Side-chain replacements in a minibinder against a Leucobacter AraC-family regulator

The site on this AraC-family transcriptional regulator from Leucobacter poses a mixed chemical problem. A binder must cover leucine- and alanine-rich helices while accommodating nearby charged side chains and exposed loop backbone. All structures and binding effects described here are computed predictions rather than laboratory measurements.

Target sequence: MGESRSAILLLGALLLEAYGDGGARLLTAQHRDANPDHALVRRFQLAVRVAPNATHGVAWHARALGVSTRTLTELVRDVSDATPGELVRAGIAAEAARRLRASGDPIYRVAAQLGFSDPAYFSRFVRRELGAAPGQLRAAR

Starting 80-residue binder: SEAAERGEAFLDSLSPEGLREKAAVVRAAFPGADFSGDASRSNPNYVAFMLRVSEIVDPDSDAFFSVARLLWEIVRRADQ

The two are predicted to dock like this:
């Protein structure tokens, strides 16, 4: 996998052009994991965080990462002692909690934003994953 | 957000030649990326691209999503 120092410098120039000095500061020297299995699991965890949606099951995430569902399941279990499905559900639930606390949007709107077509099912999901119904979580905030 | 507005303004300011120039920069920075489809979190190609962007832009930054969308759309519009 080729690294291109000049390509990154040109990208920095692009971001500076688009966003000014703030754009240049957006670039960071993040370390890549030396262990490829840990890197893939980290990418999975980030994908769950950046794209939490009820229609994004394990197969959807495996496709986004370029691996089979069996490979993803094996790696996630080896690194984190969890299944991908558990992590996907936890990620969706965490985002639901954040939205419920952050706004007064109706429960059905939060559900729809997270890919639940049935608000009643969303409420059961939230209770199962977080221990309380959406209204209870909002009231306790 | 301000980052989203700045990104859209920048994108709209680019001539076709400017788009092609910037798209070449983006493609060189993300070799092998598949730019098929919309800049939507429901598009697995776009999510894969966001994961690549997170290696060089802090995903906790307020601007992260706007940057990822801008870079994607530069390539998409240059291909049109």
């Amino acid at each position: 996998m080729g690294e291109s120092r000049s390509a990154i410098l040109l990208l920095g120039a692009l971001l500076l052009e688009a966003y000014g000095d703030g754009g240049a500061r957006l670039l960071t020297a993040q370390h890549r994991d030396a262990n490829p299995d840990h890197a893939l699991v980290r990418r999975f965890q980030l994908a769950v965080r950046v794209a939490p949606n009820a229609t994004h099951g394990v197969a959807w995430h495996a496709r986004a990462l370029g691996v089979s569902t069996r490979t993803l399941t094996e790696l996630v279990r080896d690194v984190s002692d969890a299944t991908p499905g558990e992590l996907v559900r936890a990620g969706i639930a965490a985002e639901a909690a954040r939205r419920l606390r952050a706004s007064g949007d109706p429960i059905y709107r939060v559900a729809a934003q997270l890919g639940f077509s049935d608000p009643a099912y969303f409420s059961r999901f939230v209770r199962r994953e977080l221990g309380a119904a959406p209204g209870q979580l909002r009231a306790a905030r | 957000s301000e980052a989203a507005e700045r990104g859209e303004a920048f994108l709209d300011s680019l001539s076709p030649e400017g788009l092609r120039e910037k798209a070449a920069v983006v493609r060189a920075a993300f070799p092998g990326a598949d730019f098929s489809g919309d800049a939507s979190r429901s598009n697995p190609n776009y999510v894969a691209f966001m994961l690549r962007v997170s290696e060089i832009v802090d995903p906790d930054s307020d601007a992260f999503f706007s940057v990822a969308r801008l870079l994607w759309e530069i390539v998409r519009r240059a291909d049109q």

Each trial modifies the best design so far and is compared with it.

Trial 1. Our model estimates that R6Q with P31L leaves binding about the same. In binder helix 1, Gln6 still lies against target Tyr19 but loses arginine's hydrogen bond to its backbone. Leu31, in a binder loop, adds contact with target Gly2. The effects may cancel or both be small, and neither replacement is kept.

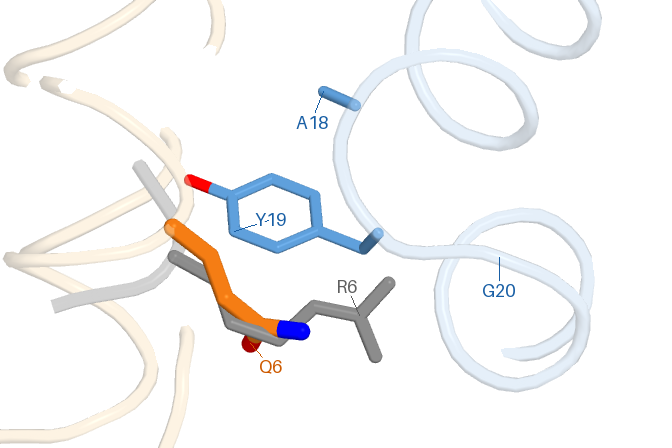
R6Q near target Ala18, Tyr19 and Gly20, with the old side chain gray, the new one orange and target residues blue. Here and below, any dashes link polar atoms that lie close in one sampled model; some don't hold up in repeat predictions, and the text doesn't count them.

Trial 2. Predicted binding by the A28W and D60Q variant resembles that of the starting design. Trp28 in binder helix 2 reaches target Ser6, Ala7 and Leu10, while loop residue Gln60 gives up aspartate's salt bridge to target Arg49. Added packing may offset the lost charge pair. Neither replacement is retained.

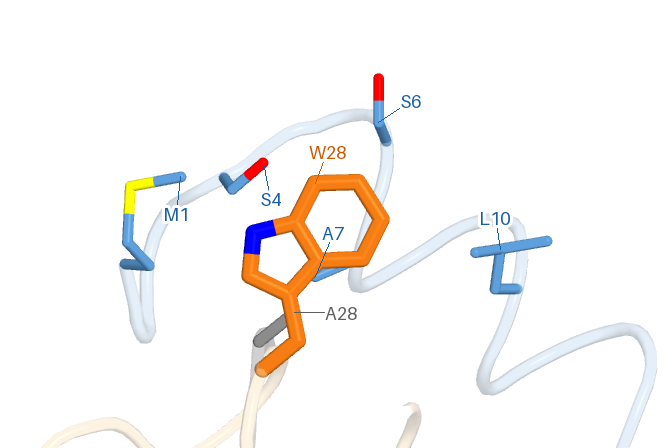
A28W beside target Ser6, Ala7 and Leu10.

Trial 3. For S42D with R52A, the predicted verdict is a gain. Binder loop residue Asp42 hydrogen-bonds to target Asn53 and His56, whereas serine only grazed the surface. In binder helix 3, Ala52 removes a positive charge near target Arg43. Either change could help, and both are carried forward.

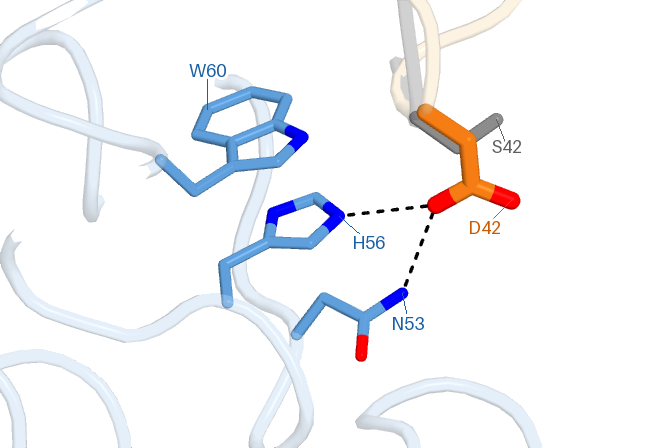
S42D with target Asn53, His56 and Trp60.

Trial 4. Following I56W, predicted binding is enhanced. This binder helix 3 position keeps its contact with target Ile8 and its backbone hydrogen bond with target Thr28, while exchanging Leu27 for Arg32 as a packing partner. The broad indole ring probably covers more surface than isoleucine. Trp56 is kept.

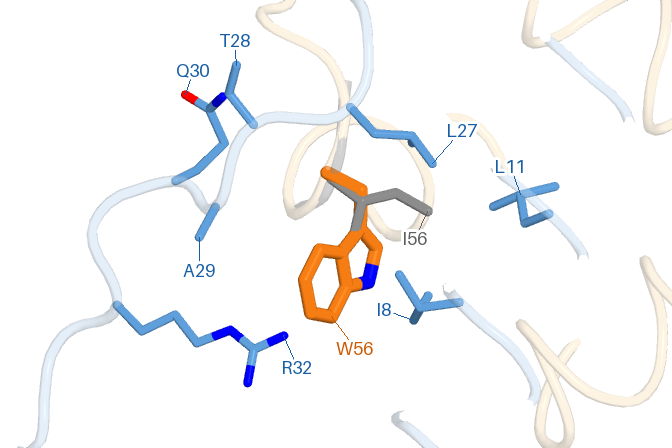
I56W among target Ile8, Leu27, Thr28 and Arg32.

Trial 5. Our model estimates that V47P greatly diminishes binding. Valine in binder helix 3 rests against target Ala47, Ala51 and Trp60, of which proline retains only Ala51. Binder Arg41 also loses its hydrogen bond to the backbone of target Val50. Lacking an amide hydrogen, proline may distort the helix. Val47 stays.

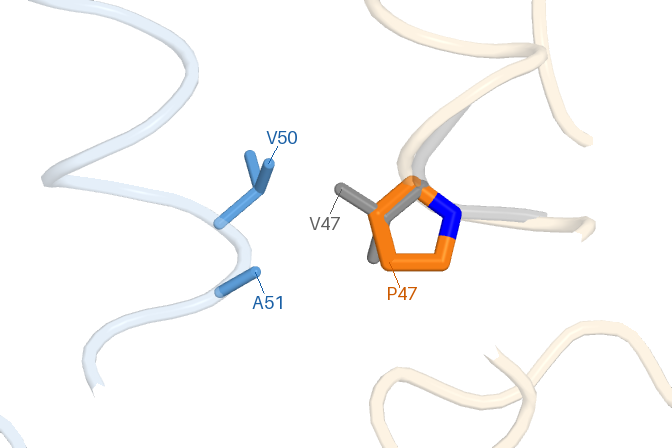
V47P near target Val50 and Ala51, with the old binder laid onto the new pose.

Trial 6. Predicted binding by the E55H and D58E variant falls far behind that of the best design so far. His55 in binder helix 3 loses the backbone hydrogen bond that glutamate made with target Gln30. Binder loop position 58 only skims the target with either side chain, so position 55 seems the likelier cause, although it is not isolated. Both replacements are dropped.

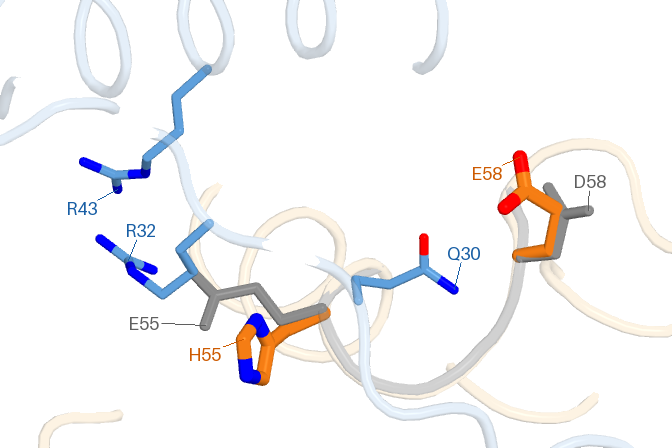
E55H and D58E with target Gln30, Arg32 and Arg43.

Trial 7. For E55R with W56D, the computed verdict is a loss. Binder Arg55 places its charge beside target Arg43, and Asp56 sets a carboxylate against nonpolar target Ile8. Their backbone hydrogen bonds to target Gln30 and Thr28 disappear. Repulsion and poorer packing may both contribute, and neither replacement is kept.

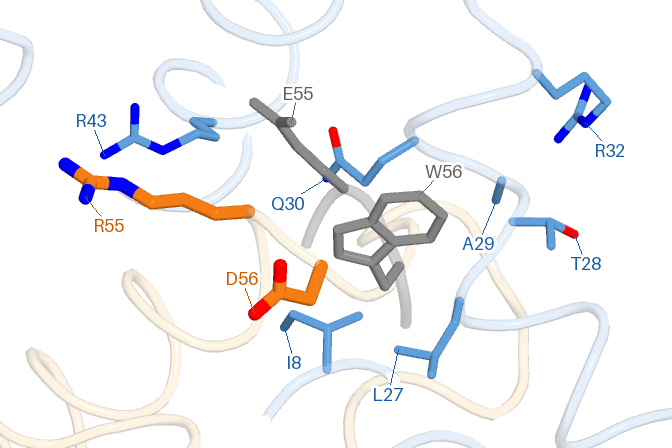
W56D and E55R near target Ile8, Thr28, Gln30 and Arg43.

Trial 8. Following D42S and L51E, modelled binding is sharply reduced. Binder Ser42 forfeits the hydrogen bonds to target Asn53 and His56. In binder helix 3, Glu51 trades leucine's contacts with target Leu46 and Ala47 for a salt bridge to target Arg43. That bridge apparently cannot repay the combined losses, and the pair is discarded.

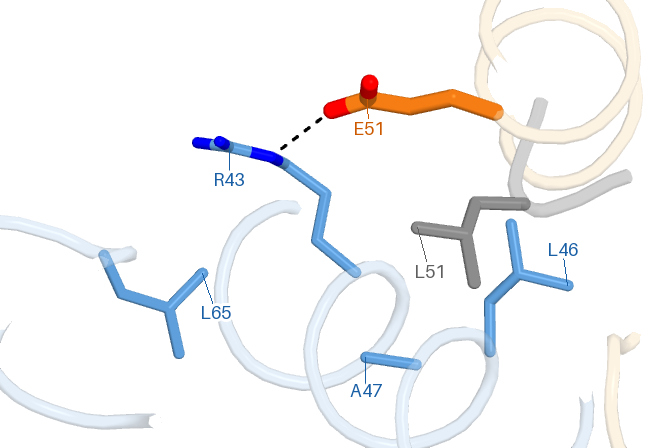
L51E beside target Arg43, Leu46 and Ala47.

Trial 9. Our model estimates that L51A with W72Y boosts binding. Binder Ala51 sits against target Arg43 and Leu46, giving up target Ala47. Along the same helix, binder Ala48 meets target Ala64, Ser54 meets target Leu46, and Glu55 forms a salt bridge with target Arg42. The smaller side chain may let the helix settle closer. Position 72 in binder helix 4 has no stable target contact before or after, but an indirect effect is possible. Both replacements are carried forward.

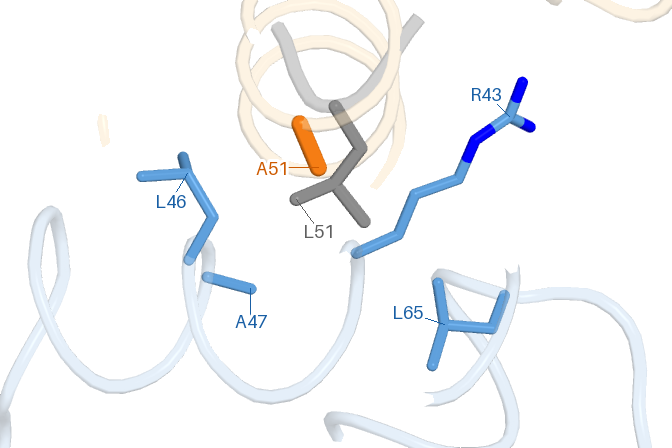
L51A beside target Arg43, Leu46 and Ala47.

Trial 10. Predicted binding by the F30L and V67M variant trails that of the best design so far. Binder loop residue Leu30 loses phenylalanine's contact with target Leu11. Met67 in binder helix 4 keeps target Leu15 and Tyr19 and extends to Gly23 and Leu26, while binder Ala63 parts from that Leu26. Lost aromatic packing or crowding by methionine could be responsible. Neither replacement is retained.

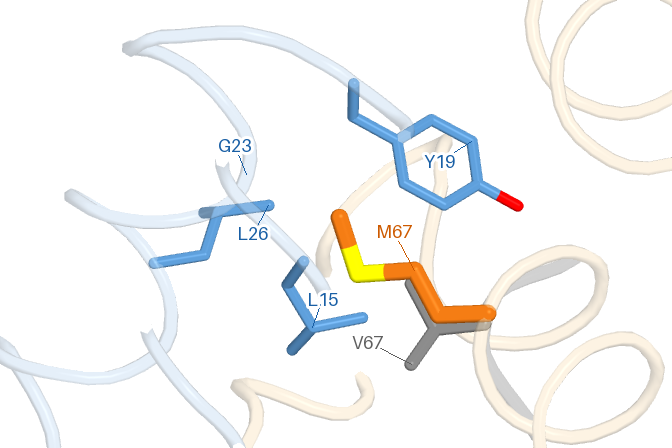
V67M among target Leu15, Tyr19, Gly23 and Leu26.

Trial 11. For G7L with S66F, the predicted verdict is a loss. Ser66 in binder helix 4 hydrogen-bonds to target Tyr19 through both side chain and backbone, whereas phenylalanine merely leans on it. Leu7 in binder helix 1 loses glycine's marginal contact with that tyrosine. The missing hydrogen bonds are a plausible cause, though the replacements are not separated. Both are dropped.

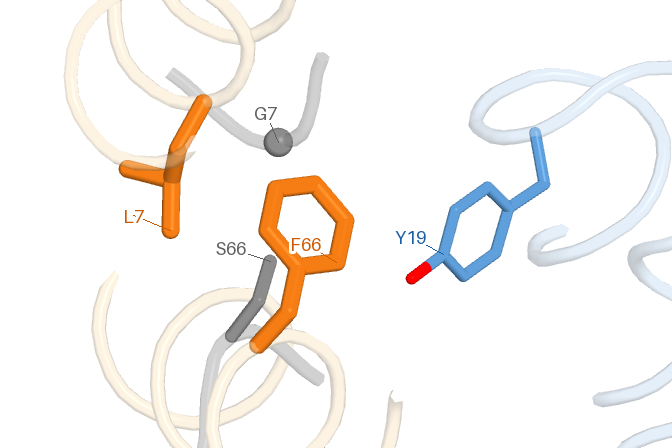
S66F and G7L around target Tyr19.

Trial 12. Following A29F and F65Q, computed binding is enhanced. In binder helix 2, alanine reached only target Leu11, while Phe29 spans target Ala7, Ile8, Leu11 and Leu27. Gln65 in binder helix 4 relinquishes contact with target Val50. Filling the nonpolar patch probably outweighs that loss, although credit cannot be assigned to one replacement. Both are carried forward.

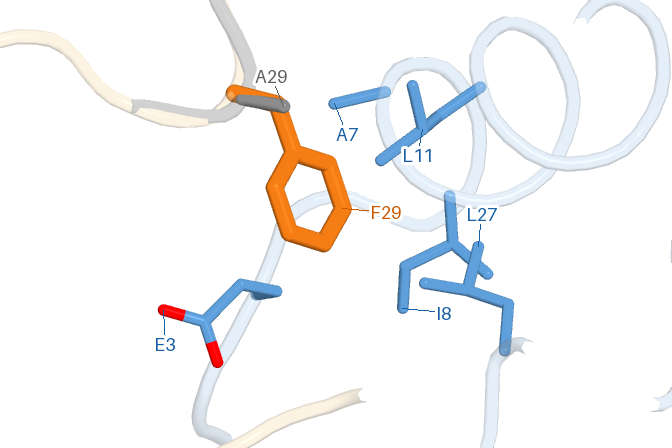
A29F among target Ala7, Ile8, Leu11 and Leu27.

Trial 13. Our model estimates that A52H with L71F strongly diminishes binding. Binder His52 now rests on target Arg43, and Phe71 in binder helix 4 adds target Leu15 to its existing partners, Leu11 and Leu14. Elsewhere, binder Ala48 loses target Ala64 and binder Trp56 loses target Ile8, suggesting that the extra bulk disturbs the wider fit. Neither replacement is kept.

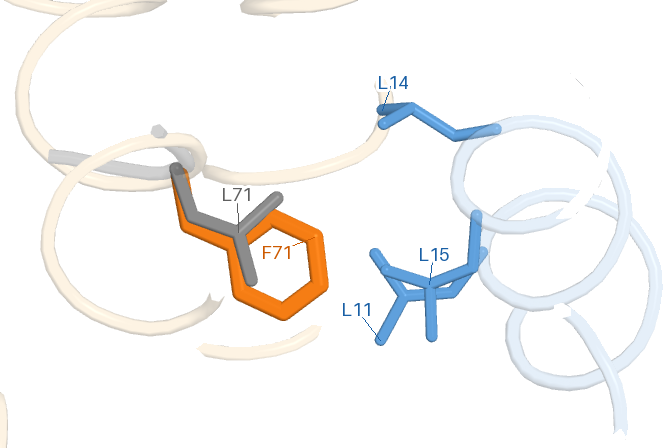
L71F against target Leu11, Leu14 and Leu15.

Trial 14. Predicted binding by the F10V variant falls far below that of the best design so far. In binder helix 1, phenylalanine covers target Glu17 and Ala18, but valine reaches only Ala18. Binder Val25, Phe29 and Ala48 also lose contacts, so the ring may help seat the whole binder. Phe10 stays.

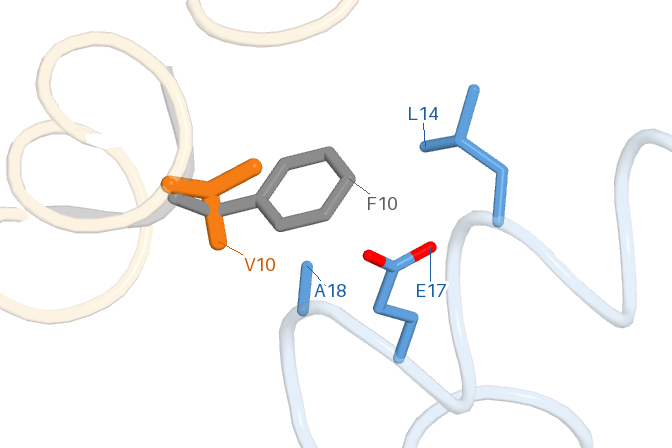
F10V near target Leu14, Glu17 and Ala18.

Trial 15. For D42S with W56I, both reversions, the computed verdict is a large loss. Binder Ile56 keeps target Leu27 and the backbone bond to Thr28 but lacks tryptophan's contacts with target Glu3, Ile8 and Ala29. Binder Glu55 also loses its backbone bond to target Gln30. Binder position 42 now makes only marginal contact as either residue, which, together with trial 4, points toward the missing indole. Both reversions are discarded.

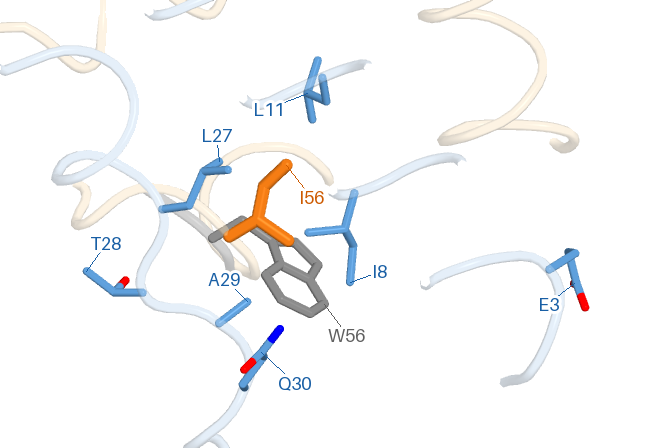
W56I among target Glu3, Ile8, Leu27 and Ala29.

Trial 16. Following G7S and P44V, predicted binding is greatly reduced. Beforehand, binder Gly7 brushes target Tyr19, and Pro44 in binder helix 3 lies against target Trp60 and Ala64. The variant cannot be placed reliably on the target, so there are no new contacts to explain the result. Neither replacement is kept.

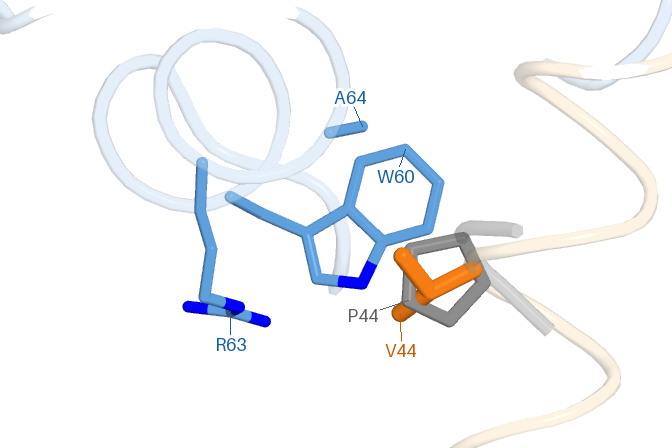
P44V with target Trp60, Arg63 and Ala64.

The overall best design comes from trial 12 and carries A29F, S42D, L51A, R52A, I56W, F65Q and W72Y. Its interface is modelled with confidence, and its predicted binding far exceeds that of the starting design.

Final sequence: SEAAERGEAFLDSLSPEGLREKAAVVRAFFPGADFSGDASRDNPNYVAFMAAVSEWVDPDSDAFQSVARLLYEIVRRADQ

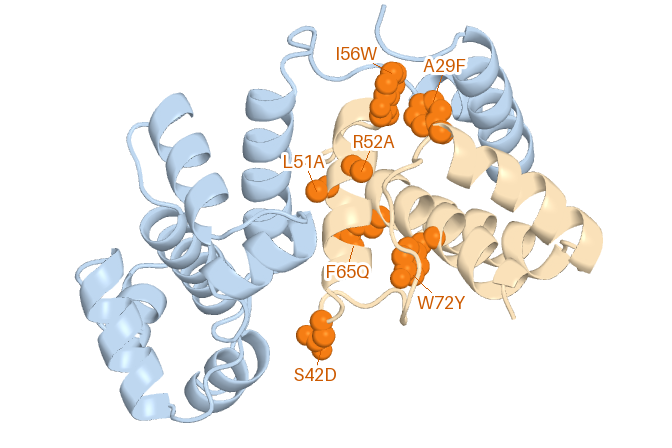
The final complex, with the target pale blue, the binder pale orange and side chains that differ from the start as orange spheres.

Against this target, the predictions favor large aromatic side chains at selected binder positions: Phe10 over target Glu17 and Ala18, and Phe29 and Trp56 around target Ile8 and Leu27. Elsewhere in binder helix 3 they favor compact residues, with Pro44 and Val47 against target Trp60 and alanines at 51 and 52 near target Arg43. Only binder Phe10, Val47 and Trp56 are supported by single replacements; the other preferences are inferred from pairs.

The favored designs also keep binder Ser66 hydrogen-bonded to target Tyr19, Asp42 near target His56, and Glu55 paired with target Arg42, while the backbone at binder positions 55 and 56 bonds to target Gln30 and Thr28. In the binder, the predictions argue against proline at 47, negative charge at 51 or 56, positive charge facing target Arg43, and extra bulk at 66, 67 or 71, even where it adds local contacts.